A minibinder against a Prevotellaceae pyrophosphokinase

The surface covered by the binder lies on 2-amino-4-hydroxy-6-hydroxymethyldihydropteridine pyrophosphokinase from Prevotellaceae. It consists of the N-terminal helix, where aliphatic side chains sit among lysines and arginines, and a neighboring patch of loops and helices. The 77-residue binder meets it mainly with its first two helices and the loop that follows them.

Target sequence: MNMESKVILQKIRIKRMTHRIIIGIGSNFQPTENVRRAGALLTRLFHDCEWSPFVTTEPVGLHSDPFLNGLLRASTTLDEAEVNRLLKDAESRLGRTPTDKRNGKVVIDLDLMAFDGQRRHERNWLFPFQAQLLKALNDKPNNIIDII

Starting binder: SLEEDVEEFIGDIRELMRLAKNASELYEILEEIDLMIPYLYEKYVDTSIDKEAMKRIYGKYLARLKALKEAVLERLS

Structure prediction before any mutation:
């Protein structure tokens, strides 16, 4: 088999690789209900889901209610751009609107925090609760979402 | 997108068919088509918020991939 054919085959095979992702989930409006709705949707969209606990945090830079935050680690065949588009579509499906955010109301936030071990939203990772959630995810992940 | 992935894949397979010199290489191409079919279902249908709408779109591209597979098989005959 010649070099040109090997390059084409390698391109095809690399494209079928599975990726590991970490998604940040947050809500400050009916947060138990909206996180539960988000969790159900995300479990349908991704494979091998592993959940951190969810914790209540105080908002920074917003005059709003406290947030319920957690992490999902999962597998996907989607590339990074496709994951970001899917998460924006999921937020809209779950009822997020730009008007609500300007008023300090966050029905749901779904952010791609890591893709194949590469961190995204580096400023967000600086919050102490993120380190706590990541440690919990690494030490004792849950296979199902459980909000206390 | 599904359209972009399928069009790229069909183009790649047609180029591999043009370069192929023996049946062993054509069988390798058949294997790639067989692997791509379930991969695209997993990538686009399983990850879809509206799975039924995406299944219909996937079905159109599945027909094209099956036709591509038949073209490879015909060359082996």

All structures and changes in binding described here come from computation, not measurement. Each mutant is made from, and compared with, the best design so far, called the incumbent. Substitutions are always in the binder.

Mutant 1. E42D shortens a helix 2 glutamate that hydrogen-bonds to target His47 and touches Thr77. Predicted binding is unchanged. The aspartate keeps no steady contact and the binder shifts, suggesting that the glutamate's interactions are dispensable.

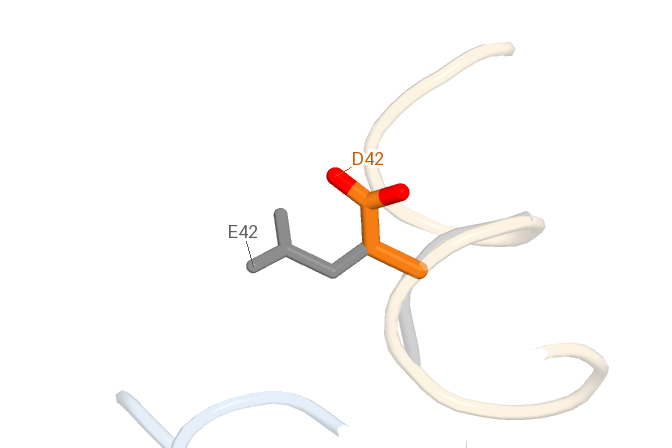
E42D, with the old binder overlaid on the new pose, shows the old side chain in gray and the new in orange, with no target residue (blue in these close-ups) near enough to draw. In every panel, a dashed line is a polar contact in that particular model; some don't hold up in repeat predictions, and the text doesn't count them.

Mutant 2. D12L replaces a helix 1 aspartate that lies against target Ile8 and Ile12 and forms a salt bridge with Lys11. The substitution is predicted to be tolerated. Leucine touches all three, so added nonpolar contact may offset the lost charge pair.

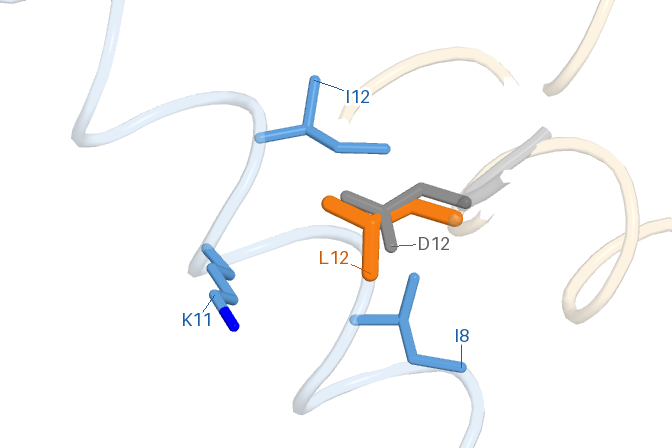
D12L with target Ile8, Lys11 and Ile12.

Mutant 3. Y39D removes a helix 2 tyrosine that hydrogen-bonds to the backbone of target Lys15 and rests against Arg16 and Thr77. This is predicted to be harmless. Aspartate keeps only the Arg16 contact, but the pose shifts and binder Lys43 bonds to the backbone of target Lys15 and Thr18, which may compensate.

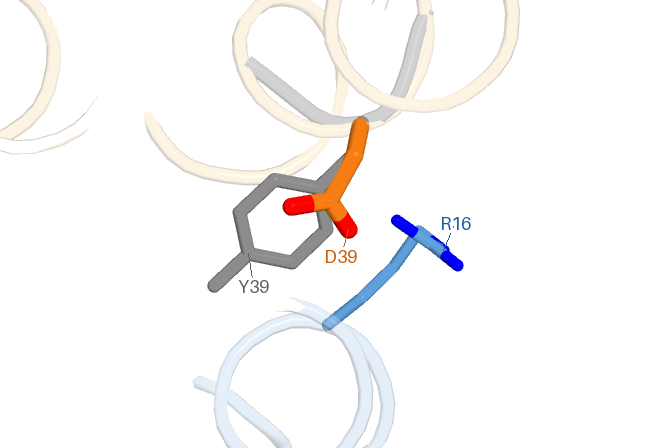
Y39D with target Arg16, the old binder overlaid on the new pose.

Mutant 4. E32M changes a helix 2 glutamate that touches target Leu9 and forms salt bridges with Arg13 and Arg16. Predicted binding is greatly reduced. The mutant cannot be placed reliably on the target, probably because methionine, though similar in reach, leaves the arginines without this acidic partner.

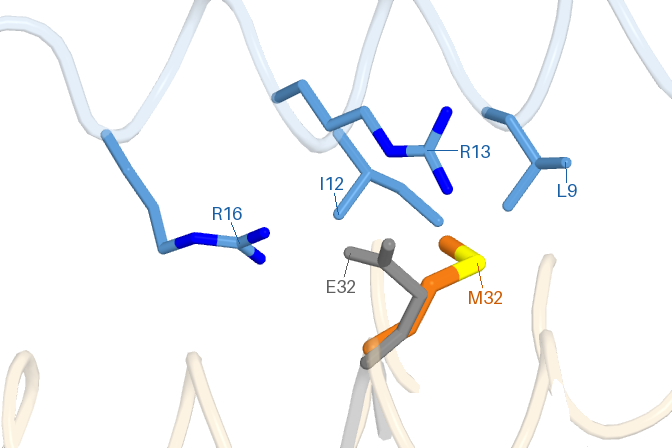
E32M overlaid on the earlier pose, with target Leu9, Ile12, Arg13 and Arg16.

Mutant 5. T47I alters the loop after helix 2, where threonine contacts target Leu78. The change is predicted to be tolerated. Isoleucine meets target Leu45 instead, while binder Ile49 loses touch with Leu86, so nonpolar contact seems to be moved around without net gain.

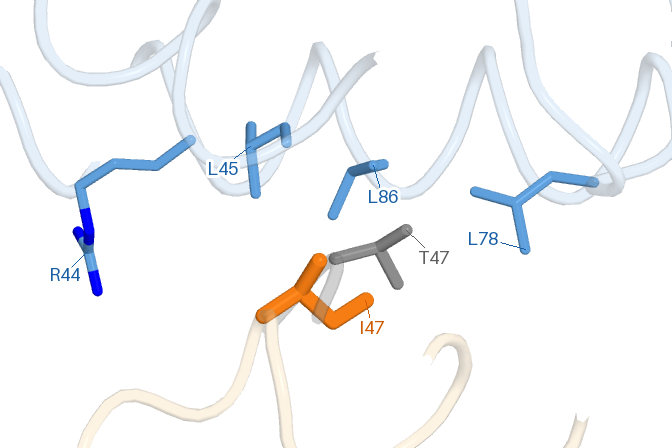
T47I with target Arg44, Leu45, Leu78 and Leu86.

Mutant 6. E42Q neutralizes the glutamate that contacts target His47 and Thr77. Predicted binding stays the same. Glutamine only grazes those residues; together with E42D, this suggests that neither the charge nor the length is essential.

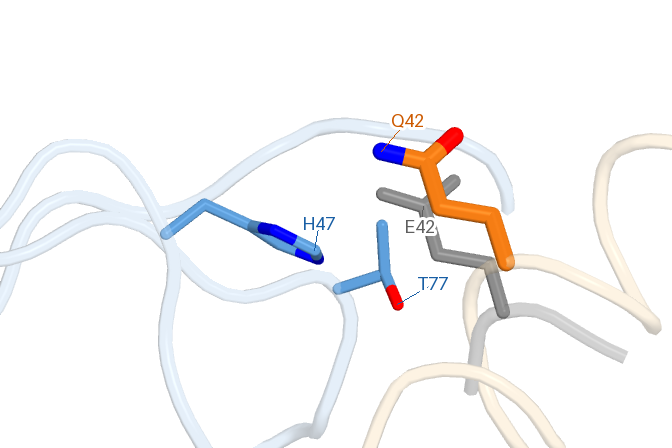
E42Q with target His47 and Thr77.

Mutant 7. L16V shrinks a helix 1 leucine seated against target Ser5, Ile8 and Leu9. The substitution is predicted to be harmless. Valine reaches the same residues, so a smaller aliphatic group appears sufficient for this patch.

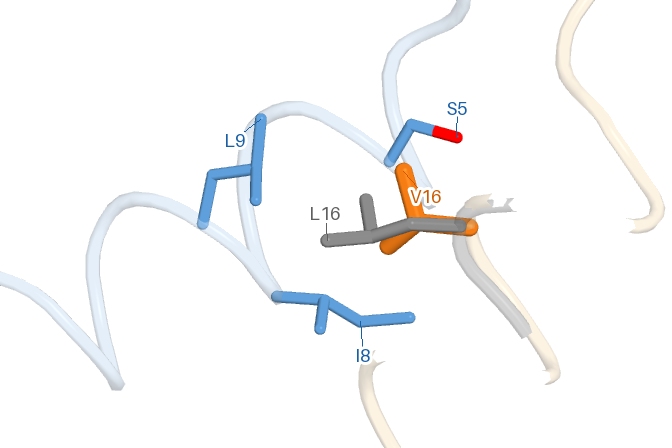
L16V with target Ser5, Ile8 and Leu9, the old binder overlaid on the new pose.

Mutant 8. E32D takes one methylene from the glutamate paired with target Arg13 and Arg16. It is predicted to be severely damaging, and no dependable binding mode emerges. Since the charge is retained, the likely problem is that the carboxylate no longer reaches the arginines properly.

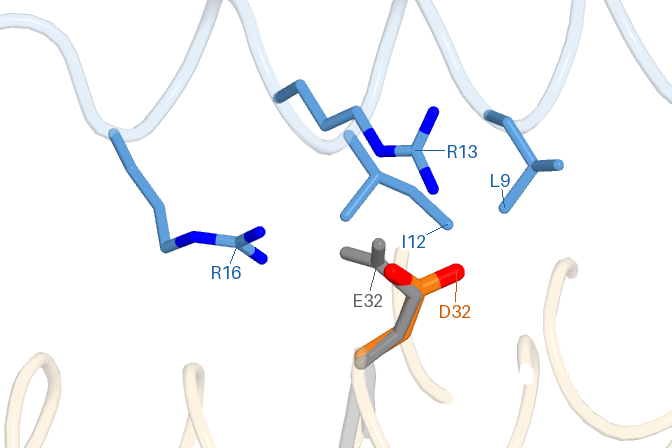
E32D overlaid on the earlier pose, with target Leu9, Ile12, Arg13 and Arg16.

Mutant 9. E25Q converts a helix 2 glutamate lying against target Met1 to its amide. Predicted binding is unchanged. Glutamine merely brushes Met1, and this contact at the end of the target chain probably contributes little.

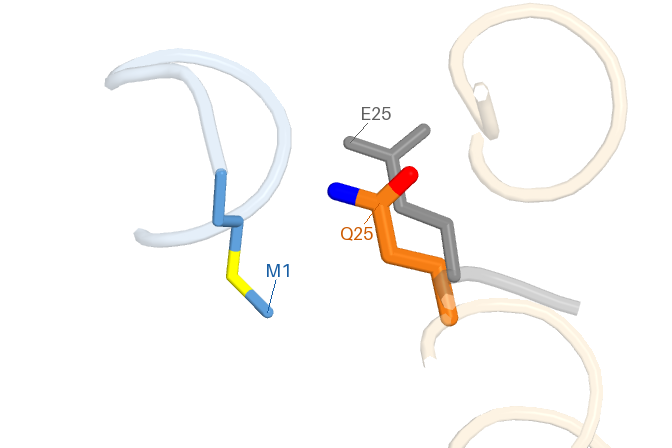
E25Q with target Met1.

Mutant 10. R18K exchanges a helix 1 arginine, in only faint contact with target Glu4, for lysine. The swap is predicted to be tolerated. Lysine finds no lasting partner, but there was apparently little to lose.

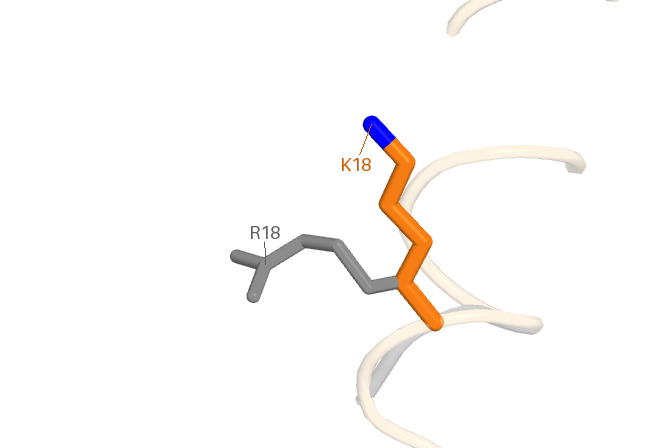
R18K, the old binder overlaid on the new pose, with no target residue near enough to draw.

Mutant 11. K51Y puts an aromatic ring in helix 3, where lysine just skims target Arg44. This is predicted to be harmless. Tyrosine also only skims Arg44, and a new hydrogen bond from the backbone of binder Ser48 to that arginine brings no evident benefit.

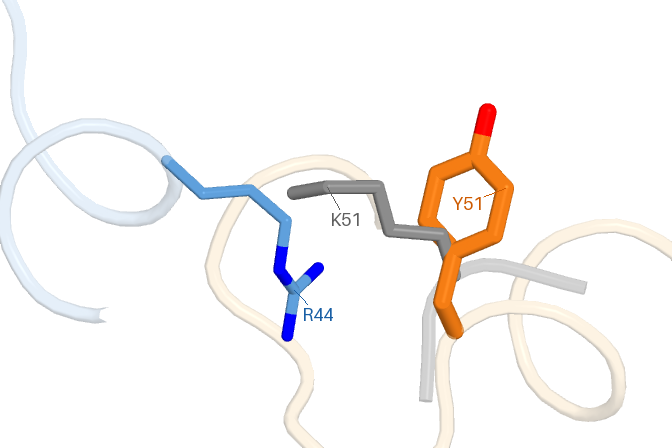
K51Y with target Arg44.

Mutant 12. R18M removes the charge of the arginine that grazes target Glu4. Predicted binding again holds level. Methionine, like lysine, makes no steady contact, consistent with a position at the margin of the interface.

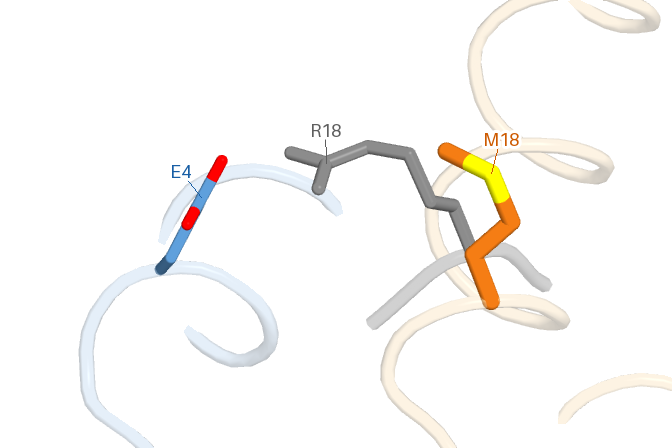
R18M with target Glu4.

Mutant 13. S1E adds an acid at the binder's N-terminus, where serine has no stable target contact. It is predicted to be tolerated. The glutamate forms a salt bridge with target Arg85 but also approaches Glu82, so attraction and repulsion may cancel.

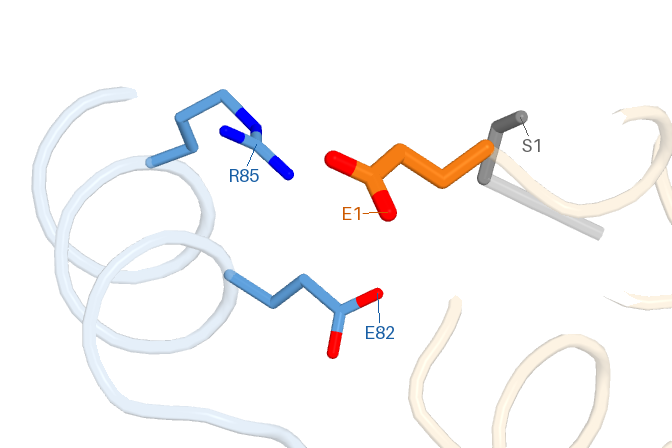
S1E with target Glu82 and Arg85.

Mutant 14. Y39H substitutes a smaller ring for the tyrosine that contacts target Arg16, Thr77 and the Lys15 backbone. Predicted binding is unchanged. As with aspartate, the pose shifts and only the Arg16 contact remains, so the tyrosine's hydrogen bond seems optional.

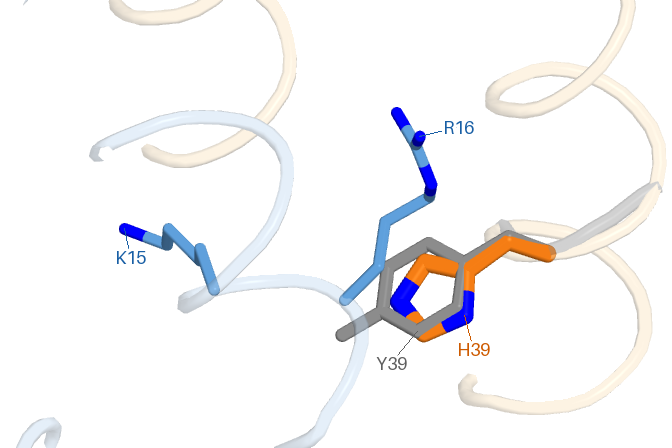
Y39H with target Lys15 and Arg16, the old binder overlaid on the new pose.

Mutant 15. D46R reverses the charge at the end of helix 2, where aspartate lightly brushes target Arg44 and Leu45. The substitution is predicted to be helpful, and this mutant becomes the incumbent. The arginine side chain hydrogen-bonds to the backbone of target Arg44 and Phe46 and lies against His47, while the backbones of binder Arg46 and Ser48 also bond to Arg44. A long hydrogen-bond donor probably suits backbone carbonyls that aspartate cannot satisfy.

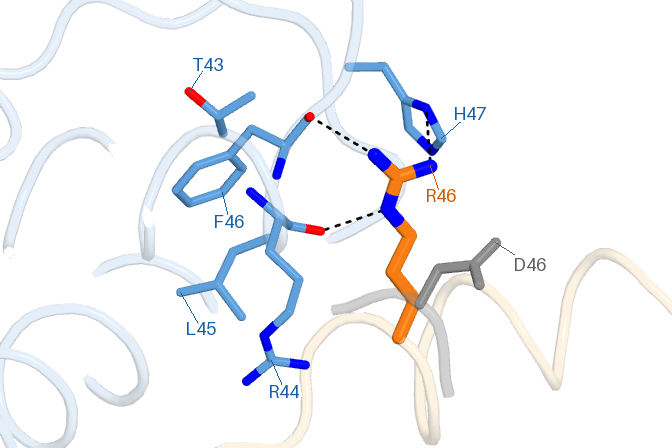
D46R with target Thr43, Arg44, Leu45, Phe46 and His47.

Mutant 16. K51P, added to D46R, replaces the helix 3 lysine, which now sits near the like charge of target Arg44. Predicted binding is greatly improved, making D46R/K51P the incumbent. Proline rests against Arg44, and binder Arg46 trades its bond to the target's Phe46 backbone for one to that of Leu45. Relief of repulsion may help, but tyrosine also removed the charge without benefit, albeit before D46R. Proline's compact shape, or its stiffening of the backbone near the helix start, may therefore matter too.

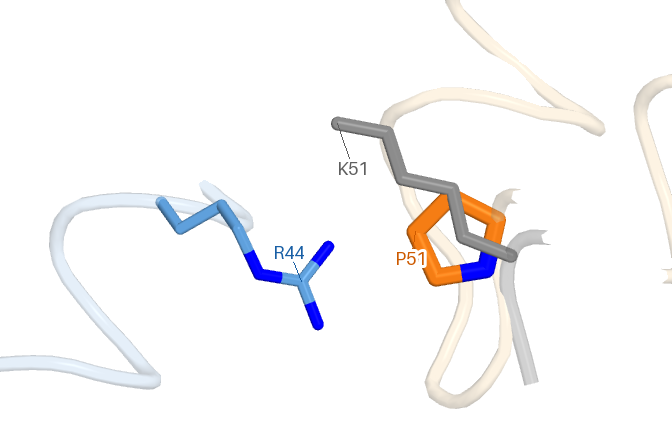
K51P with target Arg44.

Mutant 17. K43Q neutralizes a helix 2 lysine that lies against target Leu78 and forms a salt bridge with Glu82. The change is predicted to be very harmful. Glutamine hydrogen-bonds to target Thr77 and Glu82, but neutral bonds apparently cannot replace the charge pair and the Leu78 contact.

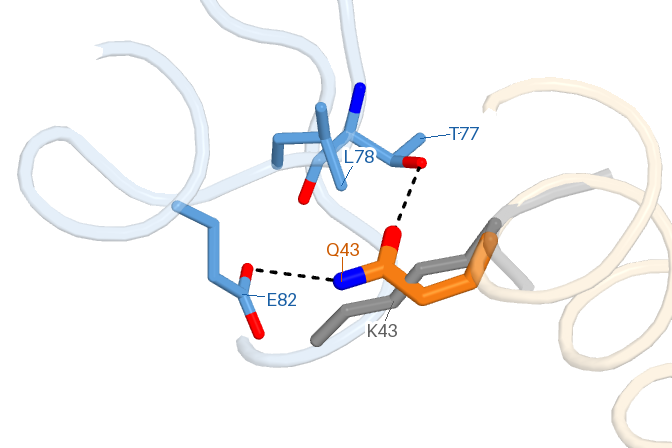
K43Q with target Thr77, Leu78 and Glu82.

Mutant 18. E28W places a bulky ring where a helix 2 glutamate pairs with target Arg13. It is predicted to be tolerated. Tryptophan takes over the contact with target Met1 from binder Glu25. The lost salt bridge may be expendable because binder Glu32 still serves Arg13.

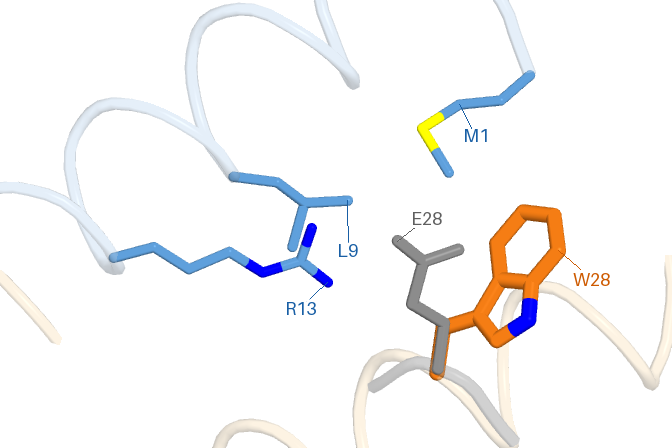
E28W with target Met1, Leu9 and Arg13.

Mutant 19. E32W brings tryptophan to the position that touches target Leu9 and bridges Arg13 and Arg16. Predicted binding is sharply reduced, and the model settles on no credible complex. The ring probably cannot stand in for a well-placed carboxylate and may also crowd the site.

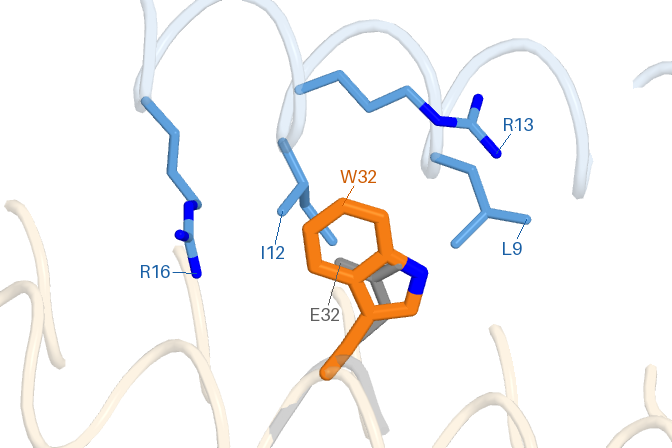
E32W overlaid on the earlier pose, with target Leu9, Ile12, Arg13 and Arg16.

The best design overall is D46R/K51P. It is predicted to bind far better than the starting binder, and its interface is modelled with confidence.

Final binder: SLEEDVEEFIGDIRELMRLAKNASELYEILEEIDLMIPYLYEKYVRTSIDPEAMKRIYGKYLARLKALKEAVLERLS

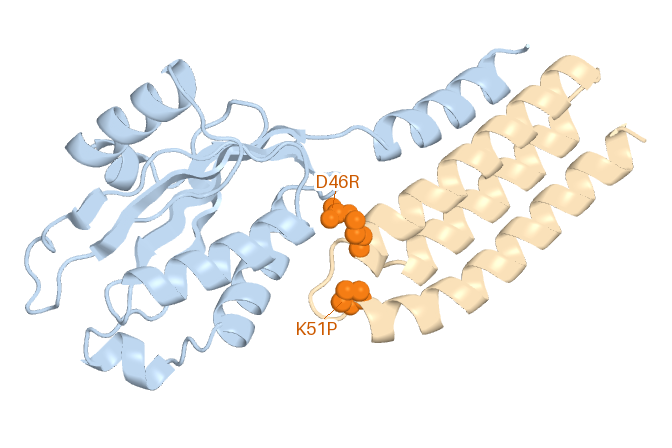
The final complex, with the target in pale blue, the binder in pale orange and the side chains of D46R/K51P as orange spheres.

The predictions favor keeping two charged anchors on binder helix 2: Glu32 against target Arg13 and Arg16, and Lys43 against target Glu82. Position 32 appears to need both the charge and the length of glutamate. Shortening it, making it nonpolar or neutralizing position 43 is best avoided.

The predicted gains lie around the target segment from Arg44 to His47. There the models favor arginine at binder position 46, donating hydrogen bonds to the target backbone, together with proline at 51 against Arg44. Proline was tested only alongside that arginine.

Nonpolar contact fills out the modelled interface. Binder Phe9 and Leu16 cover the aliphatic face formed by target Ile8, Leu9 and Ile12, and binder Ile49 lies against target Leu86 and Ala90. Valine also serves at 16, while positions 9 and 49 remain untested. Binder positions 1, 12, 18, 25, 28, 39, 42 and 47 accept the single substitutions tried with no predicted gain, so they offer some freedom, provided Glu32, Lys43 and the Arg46 and Pro51 pair stay in place.